Q: What chemical problem does this site on YmaF, a protein from Eubacteriales, pose for an antibody Fv?

A: It mixes greasy and charged surfaces. Aromatic side chains on its strands lie near acidic residues and loops, so a binder has to cover the nonpolar groups without leaving the carboxylates stranded. All structures and binding outcomes here come from computation, not measurement.

Q: The target sequence, possibly a single domain, is: MNPHIHEYKIDSKTSKGHKHKVKGYTDSMLGINSFHIHFFYGVSSYSNHTHYFSGFTGFPIKTANGHVHKIEDILETNNLHEHLLSGYTYEDIAYINRPKLKGAFI

The starting Fv, numbered sequentially along each chain, is: VH: EVQLVESGGGLVQPGGSLRLSCAASGFSFRSYIMSWVRQAPGKGLEWVSLISQFSDVTYYADSVKGRFTISRDNSKNTLYLQMNSLRAEDTAVYYCAREKRLPIPNDEQVWGQGTLVTVSS VL: DIQMTQSPSSLSASVGDRVTITCQASQDINNRLNWYQQKPGKAPKLLIYDATSLQTGVPSRFSGSGSGTDFTFTISSLQPEDIATYYCQQYGNLPWTFGQGTKVEIK

Structure prediction before any mutation:
């Protein structure tokens, strides 16, 4: 299994009348083959406030051109509420093709 | 106050079973990845297992794979470790740990005080 | 599995001394390394995460450096309360693994 990452762009579930965009790139794979996962973390989009997020993806789900992973998480409580997150990554991107600025300037 | 309290340890014969519990309080349990870590008497630390927030991912050290099962009940704020086919080398203090959420500046990793499992014939 | 080789296994130093502990990973783990302190009869305590980041509330005499495979933990001026066993732990790949530990004593 070649080292790779995944892009994700997921809207959170609505909470307190609004939602946040959650986007970024995962860390490189953890584990091997069909039992690998990815760490993801960051800060949600601004909607008068933000939420931190951090978690592991699910196991790989095979697609025609590669694989994706399920993302389920709870955005960190802020402003007395939290948001559920449920979605999927985009297909795998070889690590050598990763965005060079990921994590360096956030 | 954030707390983790392990229970369920004790003396057991080789080949026997035990179920450890870790009761969590003072934080949003379902938001955290949880781990079990063990330490044999007079020895170093050994990571045993982890479980994701919604139990869709579990991982095990090779030394326990197939014999131990990690689980959690988010409605009861409790982490579990089912240990089957126990061996003498499983004798250790077992800690549960709440893993740090990296982007949160003041978030902490939290450990319980441990529960002793002794496997002896 | 990624093997973590920690050095030395024990050391003895005087109060005020600079103490250095090294940890070598068998594979590149980027910056995914923690340092822990464990006092007798207590659970481990996270001191440093991501190789160099000081956990909130940890005294500034503790520091970490390195990336890739070679990592160093330093106590700039050893204090009596620093008597403990110190562990490195990688989380760059599963399964997560610890070094064998370094016992630090005051002579």
């Amino acid at each position: 299994m070649n080292p790779h990452i995944h892009e994700y762009k997921i809207d959170s579930k609505t909470s307190k009348g609004h939602k946040h965009k959650v986007k970024g790139y995962t860390d490189s794979m953890l584990g091997i083959n069909s039992f690998h996962i990815h760490f993801f973390y960051g800060v949600s989009s601004y909607s008068n406030h933000t939420h931190y997020f951090s978690g592991f993806t699910g196991f790989p789900i095979k697609t025609a051109n590669g694989h994706v992973h399920k993302i389920e998480d709870i955005l960190e409580t802020n402003n007395l509420h939290e948001h559920l997150l449920s979605g999927y990554t985009y297909e795998d991107i070889a690590y050598i093709n990763r965005p060079k600025l990921k994590g360096a300037f956030i | 106050e954030v707390q983790l309290v392990e229970s369920g340890g004790g003396l057991v014969q080789p080949g026997g079973s035990l179920r450890l519990s870790c009761a969590a309080s003072g934080f949003s349990f379902r938001s955290y990845i949880m781990s079990w870590v063990r330490q044999a008497p007079g020895k170093g630390l050994e990571w045993v297992s982890l479980i994701s927030q919604f139990s869709d991912v579990t991982y095990y050290a090779d030394s326990v794979k197939g014999r131990f099962t990690i689980s959690r009940d988010n409605s009861k704020n409790t982490l579990y470790l089912q240990m089957n086919s126990l061996r003498a080398e499983d004798t250790a203090v077992y800690y549960c740990a709440r893993e740090k959420r990296l982007p949160i500046p003041n978030d902490e990793q939290v450990w319980g005080q441990g529960t002793l499992v002794t496997v002896s014939s | 599995d990624i093997q973590m080789t920690q050095s030395p296994s024990s050391l003895s130093a005087s109060v005020g001394d600079r103490v250095t502990i090294t940890c070598q990973a068998s594979q590149d783990i980027n910056n995914r390394l923690n340092w822990y302190q464990q006092k007798p009869g207590k659970a481990p305590k996270l001191l440093i995460y991501d190789a160099t980041s000081l956990q909130t509330g940890v005294p500034s005499r503790f520091s970490g450096s390195g990336s890739g495979t070679d990592f160093t933990f330093t106590i700039s001026s050893l204090q009596p309360e620093d008597i403990a066993t110190y562990y490195c732990q990688q989380y760059g790949n599963l399964p997560w693994t610890f070094g064998q530990g370094t016992k630090v004593e005051i002579k």

The first mutant is light N93W, in CDR-L3. What does it do?

A: Light Asn93 hydrogen-bonds to the backbone of target Gly31. The mutant ranks far lower than the starting design, which remains the incumbent. No reliable binding pose emerges, but a bulky indole may be unable to fit where the small amide meets the target's main chain.

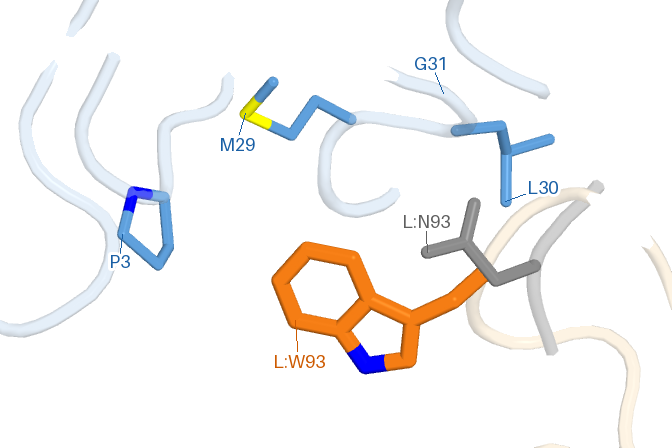
Light N93W near target Met29, Leu30 and Gly31, with the old side chain gray, the new one orange and target residues blue. Only one of the repeated predictions is pictured each time, with dashes for its possible hydrogen bonds; the text goes by what most predictions agree on, which may be fewer bonds.

Q: What about heavy V57G + heavy P105Y + light G92D?

A: Heavy Val57 rests against target Ile37 and Gly58, heavy Pro105 lies on target Tyr52, and light Gly92 grazes target Leu30. The combination underperforms badly in silico and is dropped. The model cannot place it with confidence. Lost packing or altered loop shapes could be responsible, and no single change can be blamed.

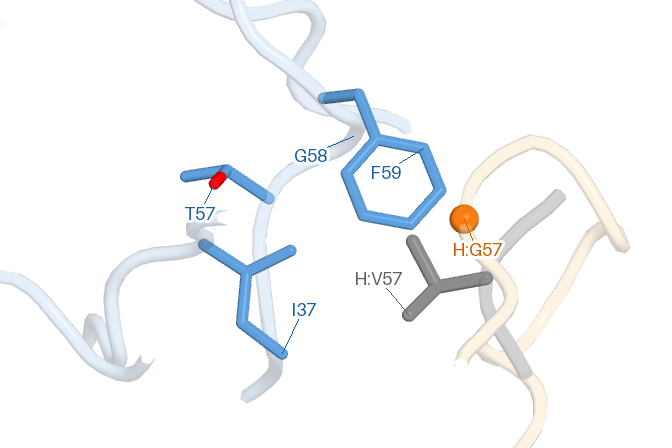
Heavy V57G beside target Ile37, Gly58 and Phe59.

Q: And heavy R101G, in CDR-H3?

A: Heavy Arg101 lies against target Ser54 and hydrogen-bonds to the backbone of target Ile74. The mutant is predicted to bind more weakly, so the arginine stays. The pose is again uncertain, though glycine presumably gives up those contacts and loosens the loop.

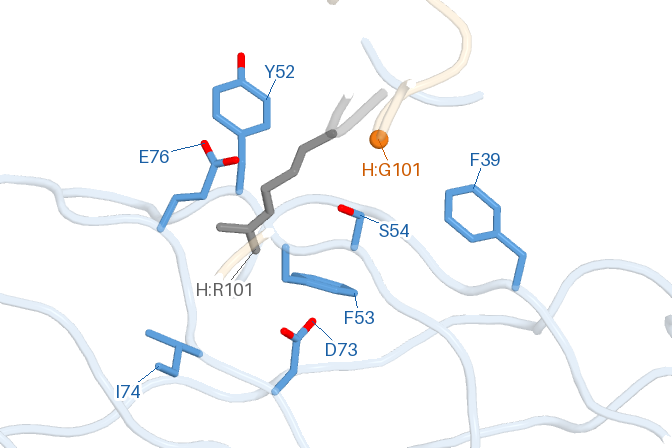
Heavy R101G with target Ser54, Asp73, Ile74 and Glu76.

Q: How does heavy Q53K + heavy E99M + light Y91F fare?

A: Heavy Gln53 hydrogen-bonds to target Asp73 and the backbone of target Ser54. Heavy Glu99 has no lasting contact, and light Tyr91 only brushes target Leu30. This mutant ranks higher and becomes the incumbent, with all three changes.

Heavy Lys53 keeps the backbone bond and forms a salt bridge with target Asp73, while heavy Met99 and light Phe91 have no stable contacts in this complex. Heavy Arg101 also pairs with target Glu76. Better charge matching is a plausible reason, but the credit cannot be divided among the changes.

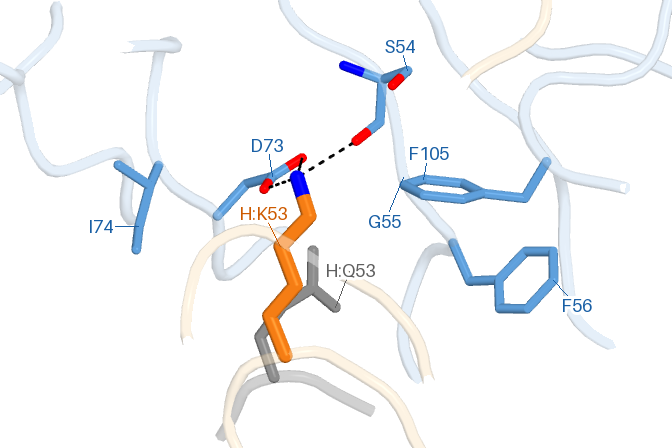
Heavy Q53K near target Ser54, Asp73 and Ile74.

Q: What happens with heavy S31R, in CDR-H1?

A: Heavy Ser31 hardly reaches target Ile74. The mutant is predicted to bind far more tightly and takes over as the incumbent.

The arginine lies along target Ile74, forms salt bridges with Glu76 and Glu82, and hydrogen-bonds to Thr77 and the backbone of Leu75. Its length and spread-out positive charge seem well suited to an acidic loop that serine scarcely reaches. Farther away, heavy Ser35 and Val37 pick up Ile106, at the end of the target's C-terminal tail.

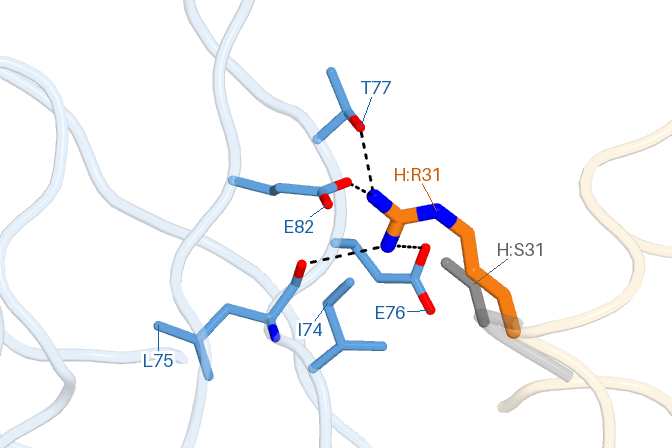
Heavy S31R among target Ile74, Leu75, Glu76, Thr77 and Glu82.

Q: What does heavy S35P do?

A: Heavy Ser35 hydrogen-bonds to the backbone of target Ile106. Proline here ranks far below the incumbent and is discarded. It makes no persistent target contact, and heavy Val37 and Ala97 lose Ile106 too. Proline lacks the hydroxyl and may also distort the strand that supports the target's tail.

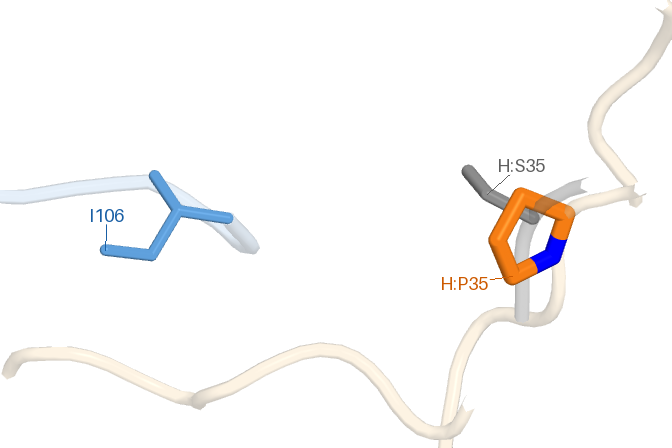
Heavy S35P next to target Ile106.

Q: And heavy R30L?

A: Heavy Arg30 forms a salt bridge with target Glu82. The mutant underperforms the incumbent in silico, so Arg30 is kept. Leucine only skims target Ile74, which probably does not make up for the lost charge pair.

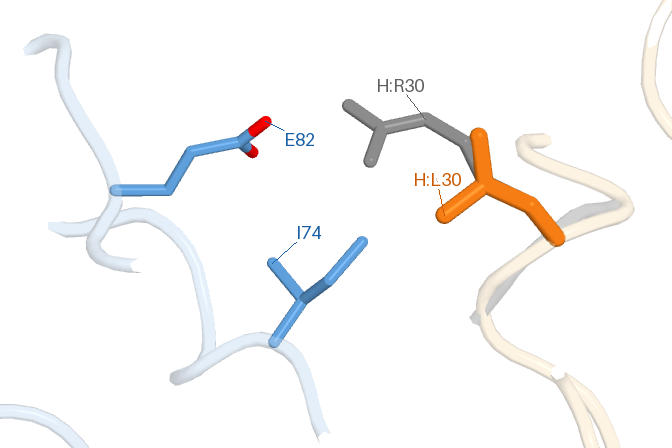
Heavy R30L with target Ile74 and Glu82.

Q: What about light R32G, in CDR-L1?

A: Light Arg32 pairs with target Asp27 and leans on target Leu101, but also sits near the like charge of target Arg98. The mutant ranks about level with the incumbent, which stays in place. Glycine retains only a faint contact with Leu101. Losing an attraction and a repulsion together may roughly cancel out.

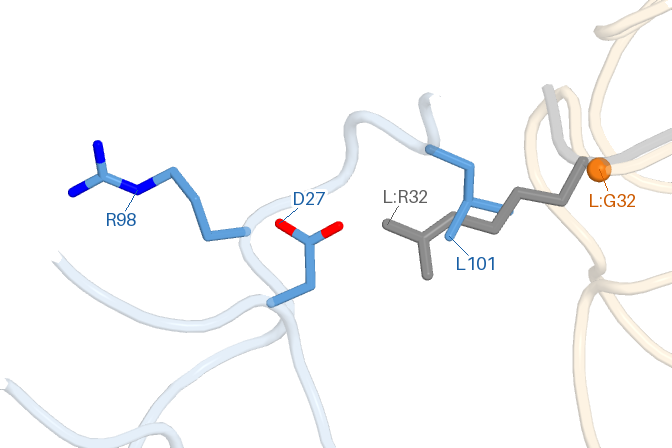
Light R32G near target Asp27, Arg98 and Leu101.

Q: And light R32I, at the same position?

A: It replaces the same arginine, with its contacts to target Asp27, Arg98 and Leu101. Predicted binding is weaker than the incumbent's, and the change is not kept. Isoleucine just grazes target Gly103 and Ile106, while light Gln89 loses its bond to the backbone of target Phe105. Since glycine is tolerated, the missing charge is unlikely to be the whole cause. The branched side chain may push the tail out of position.

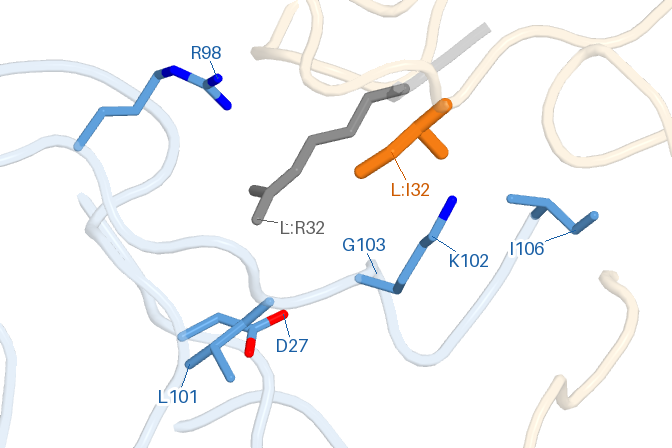
Light R32I with target Asp27, Arg98, Leu101, Gly103 and Ile106.

Q: How about heavy L102P, in CDR-H3?

A: Heavy Leu102 makes a backbone hydrogen bond to target Ser54 and touches target Lys102 and Gly103. The mutant outperforms the incumbent in silico and replaces it. Proline gives up the hydrogen bond, keeps the other contacts and adds packing against target Phe39. Its ring may suit that aromatic surface and, together with heavy Pro103, stiffen the loop in a useful shape.

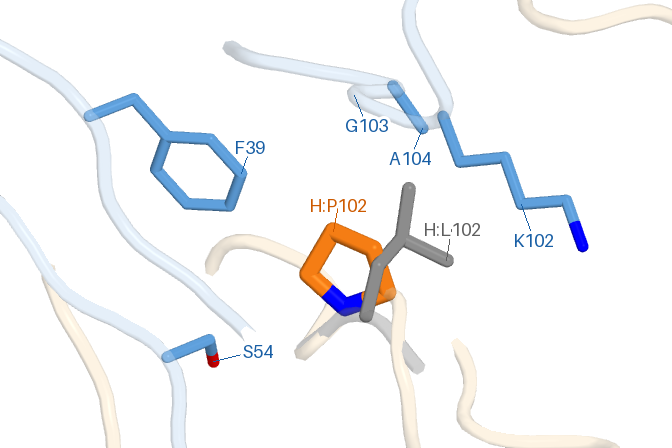
Heavy L102P among target Phe39, Ser54, Lys102 and Gly103.

Q: What comes of light G92W?

A: Light Gly92 now has a backbone hydrogen bond to target Arg98. The mutant is predicted to bind much more weakly, so glycine stays. Tryptophan lies against Arg98 without that bond, and light Asn30 loses its hold on target Arg98 and Lys100. The large ring probably keeps the tail from approaching closely.

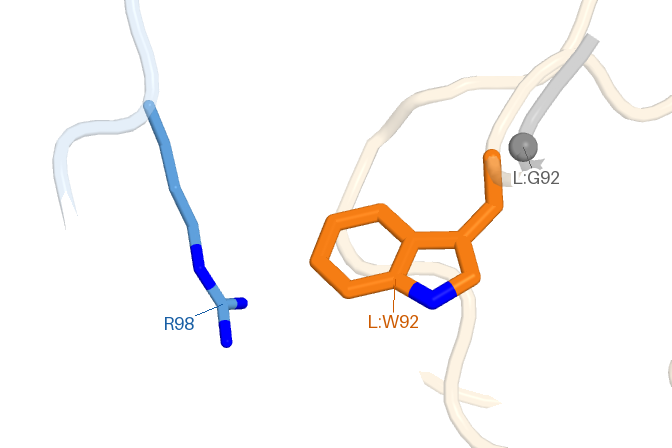
Light G92W beside target Arg98.

Q: And heavy F54Y, in CDR-H2?

A: Heavy Phe54 covers target Glu72, Asp73 and Ile74. Tyrosine ranks lower, leaving the incumbent unchanged. It gains hydrogen bonds to Asp73 and the backbone of Ile74, but no longer rests on Glu72. Heavy Lys53 and Arg101 also lose their packing on target Asp73 and Glu76, respectively. The new bonds may not repay the cost of stripping water from the hydroxyl and shifting its neighbors.

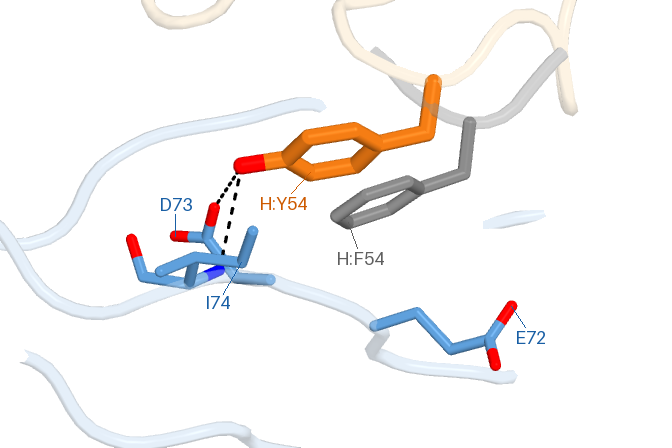
Heavy F54Y against target Glu72, Asp73 and Ile74.

Q: What about heavy R98H?

A: Heavy Arg98, at the base of CDR-H3, makes only glancing contact with target Ile106. In silico the mutant underperforms, and the incumbent stands. Histidine has no consistent target contact, so direct interactions explain little. Heavy Ser35 and Val37 both lose Ile106, suggesting that the arginine helps shape the surroundings of the tail.

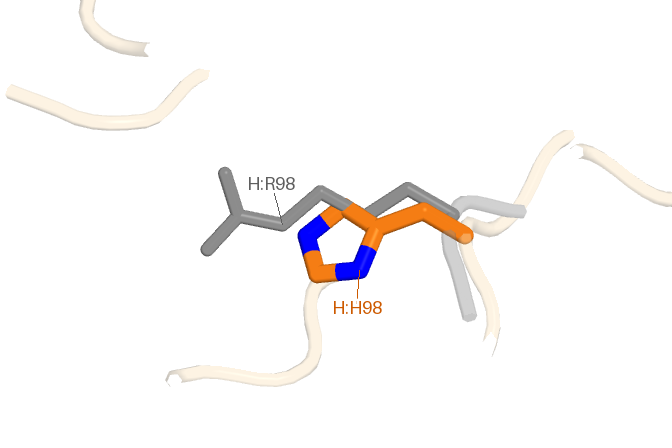
Heavy R98H, with no target residue near enough to be drawn.

Q: What does heavy R31S, the return to serine, do?

A: Heavy Arg31 engages the target from Ile74 through Thr77, along with Glu82. The reversal ranks far lower, and arginine is retained. Serine is left at the fringe of target Glu76 and Glu82, and several heavy-chain contacts with target Ile106 disappear. This mirrors the forward change and supports the idea that Arg31 anchors the wider interface.

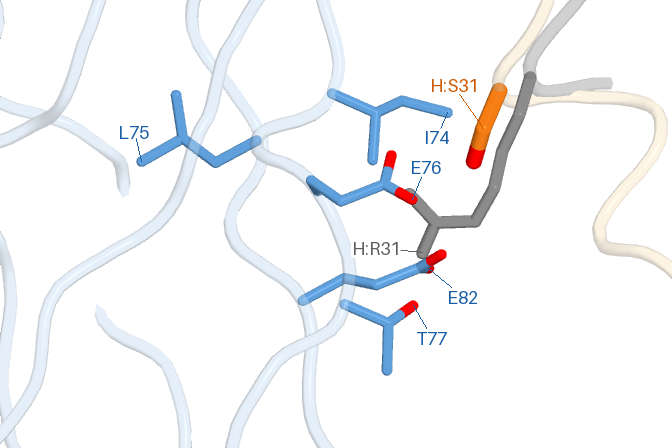
Heavy R31S with target Ile74, Leu75, Glu76, Thr77 and Glu82.

Q: And heavy I33L + heavy F54Y + light W96M?

A: Heavy Ile33 sits on target Phe56, and heavy Phe54 on target Glu72, Asp73 and Ile74. Light Trp96 touches target Leu30, Phe105 and Ile106, and hydrogen-bonds to the Ile106 backbone. Predicted binding is far weaker, and the mutant is set aside.

Heavy Leu33 keeps target Phe56 and adds Phe39, heavy Tyr54 repeats its earlier hydrogen bonds, and light Met96 holds only target Ile106. F54Y alone costs less, so the other changes probably add to the loss. Removing the indole is a likely contributor, but it is not tested separately.

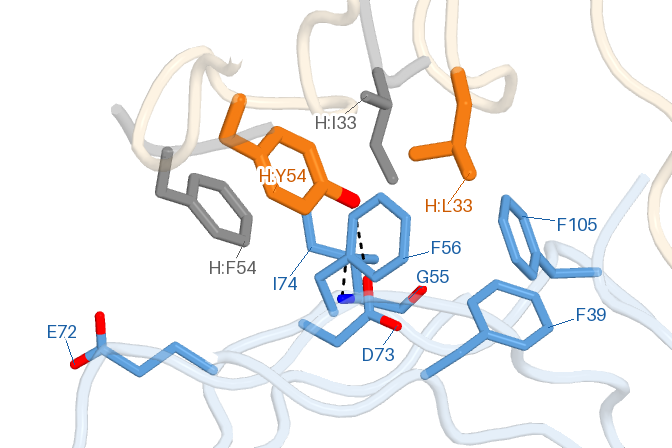
Heavy F54Y + heavy I33L near target Phe39, Phe56, Glu72, Asp73 and Ile74.

Q: Which design is best overall?

A: The one carrying heavy S31R + heavy Q53K + heavy E99M + heavy L102P + light Y91F. It ranks far higher than the start, and its interface is modelled with confidence.

Its sequence is: VH: EVQLVESGGGLVQPGGSLRLSCAASGFSFRRYIMSWVRQAPGKGLEWVSLISKFSDVTYYADSVKGRFTISRDNSKNTLYLQMNSLRAEDTAVYYCARMKRPPIPNDEQVWGQGTLVTVSS VL: DIQMTQSPSSLSASVGDRVTITCQASQDINNRLNWYQQKPGKAPKLLIYDATSLQTGVPSRFSGSGSGTDFTFTISSLQPEDIATYYCQQFGNLPWTFGQGTKVEIK

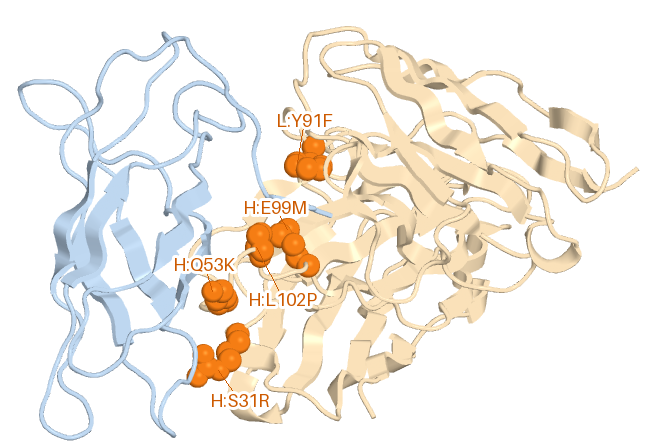
The whole final complex, with the target pale blue, the binder pale orange and side chains that differ from the start as orange spheres.

Q: So what does this target want from a binder?

A: The predictions favor long, positive side chains facing its acidic patch. Heavy Arg31, reaching target Glu76 and Glu82, has the clearest support, backed by heavy Arg30 and Arg101. Heavy Lys53 pairs with target Asp73, though its own contribution is not isolated. On the neighboring strands, they favor nonpolar rings: phenylalanine at heavy 54 over target Ile74, and proline at heavy 102 against target Phe39.

They also favor leaving room for the target's tail, modelled between the two chains. Heavy Ser35 and light Gly92 bond to its backbone, while heavy Val37, heavy Met99, light Phe91 and light Trp96 surround its nonpolar end. Heavy Arg98 appears to help indirectly.

The changes to avoid, by these predictions, are removing the heavy-chain arginines at 30, 31, 98 or 101, and placing tryptophan at light 92 or 93, isoleucine at light 32, proline at heavy 35 or tyrosine at heavy 54.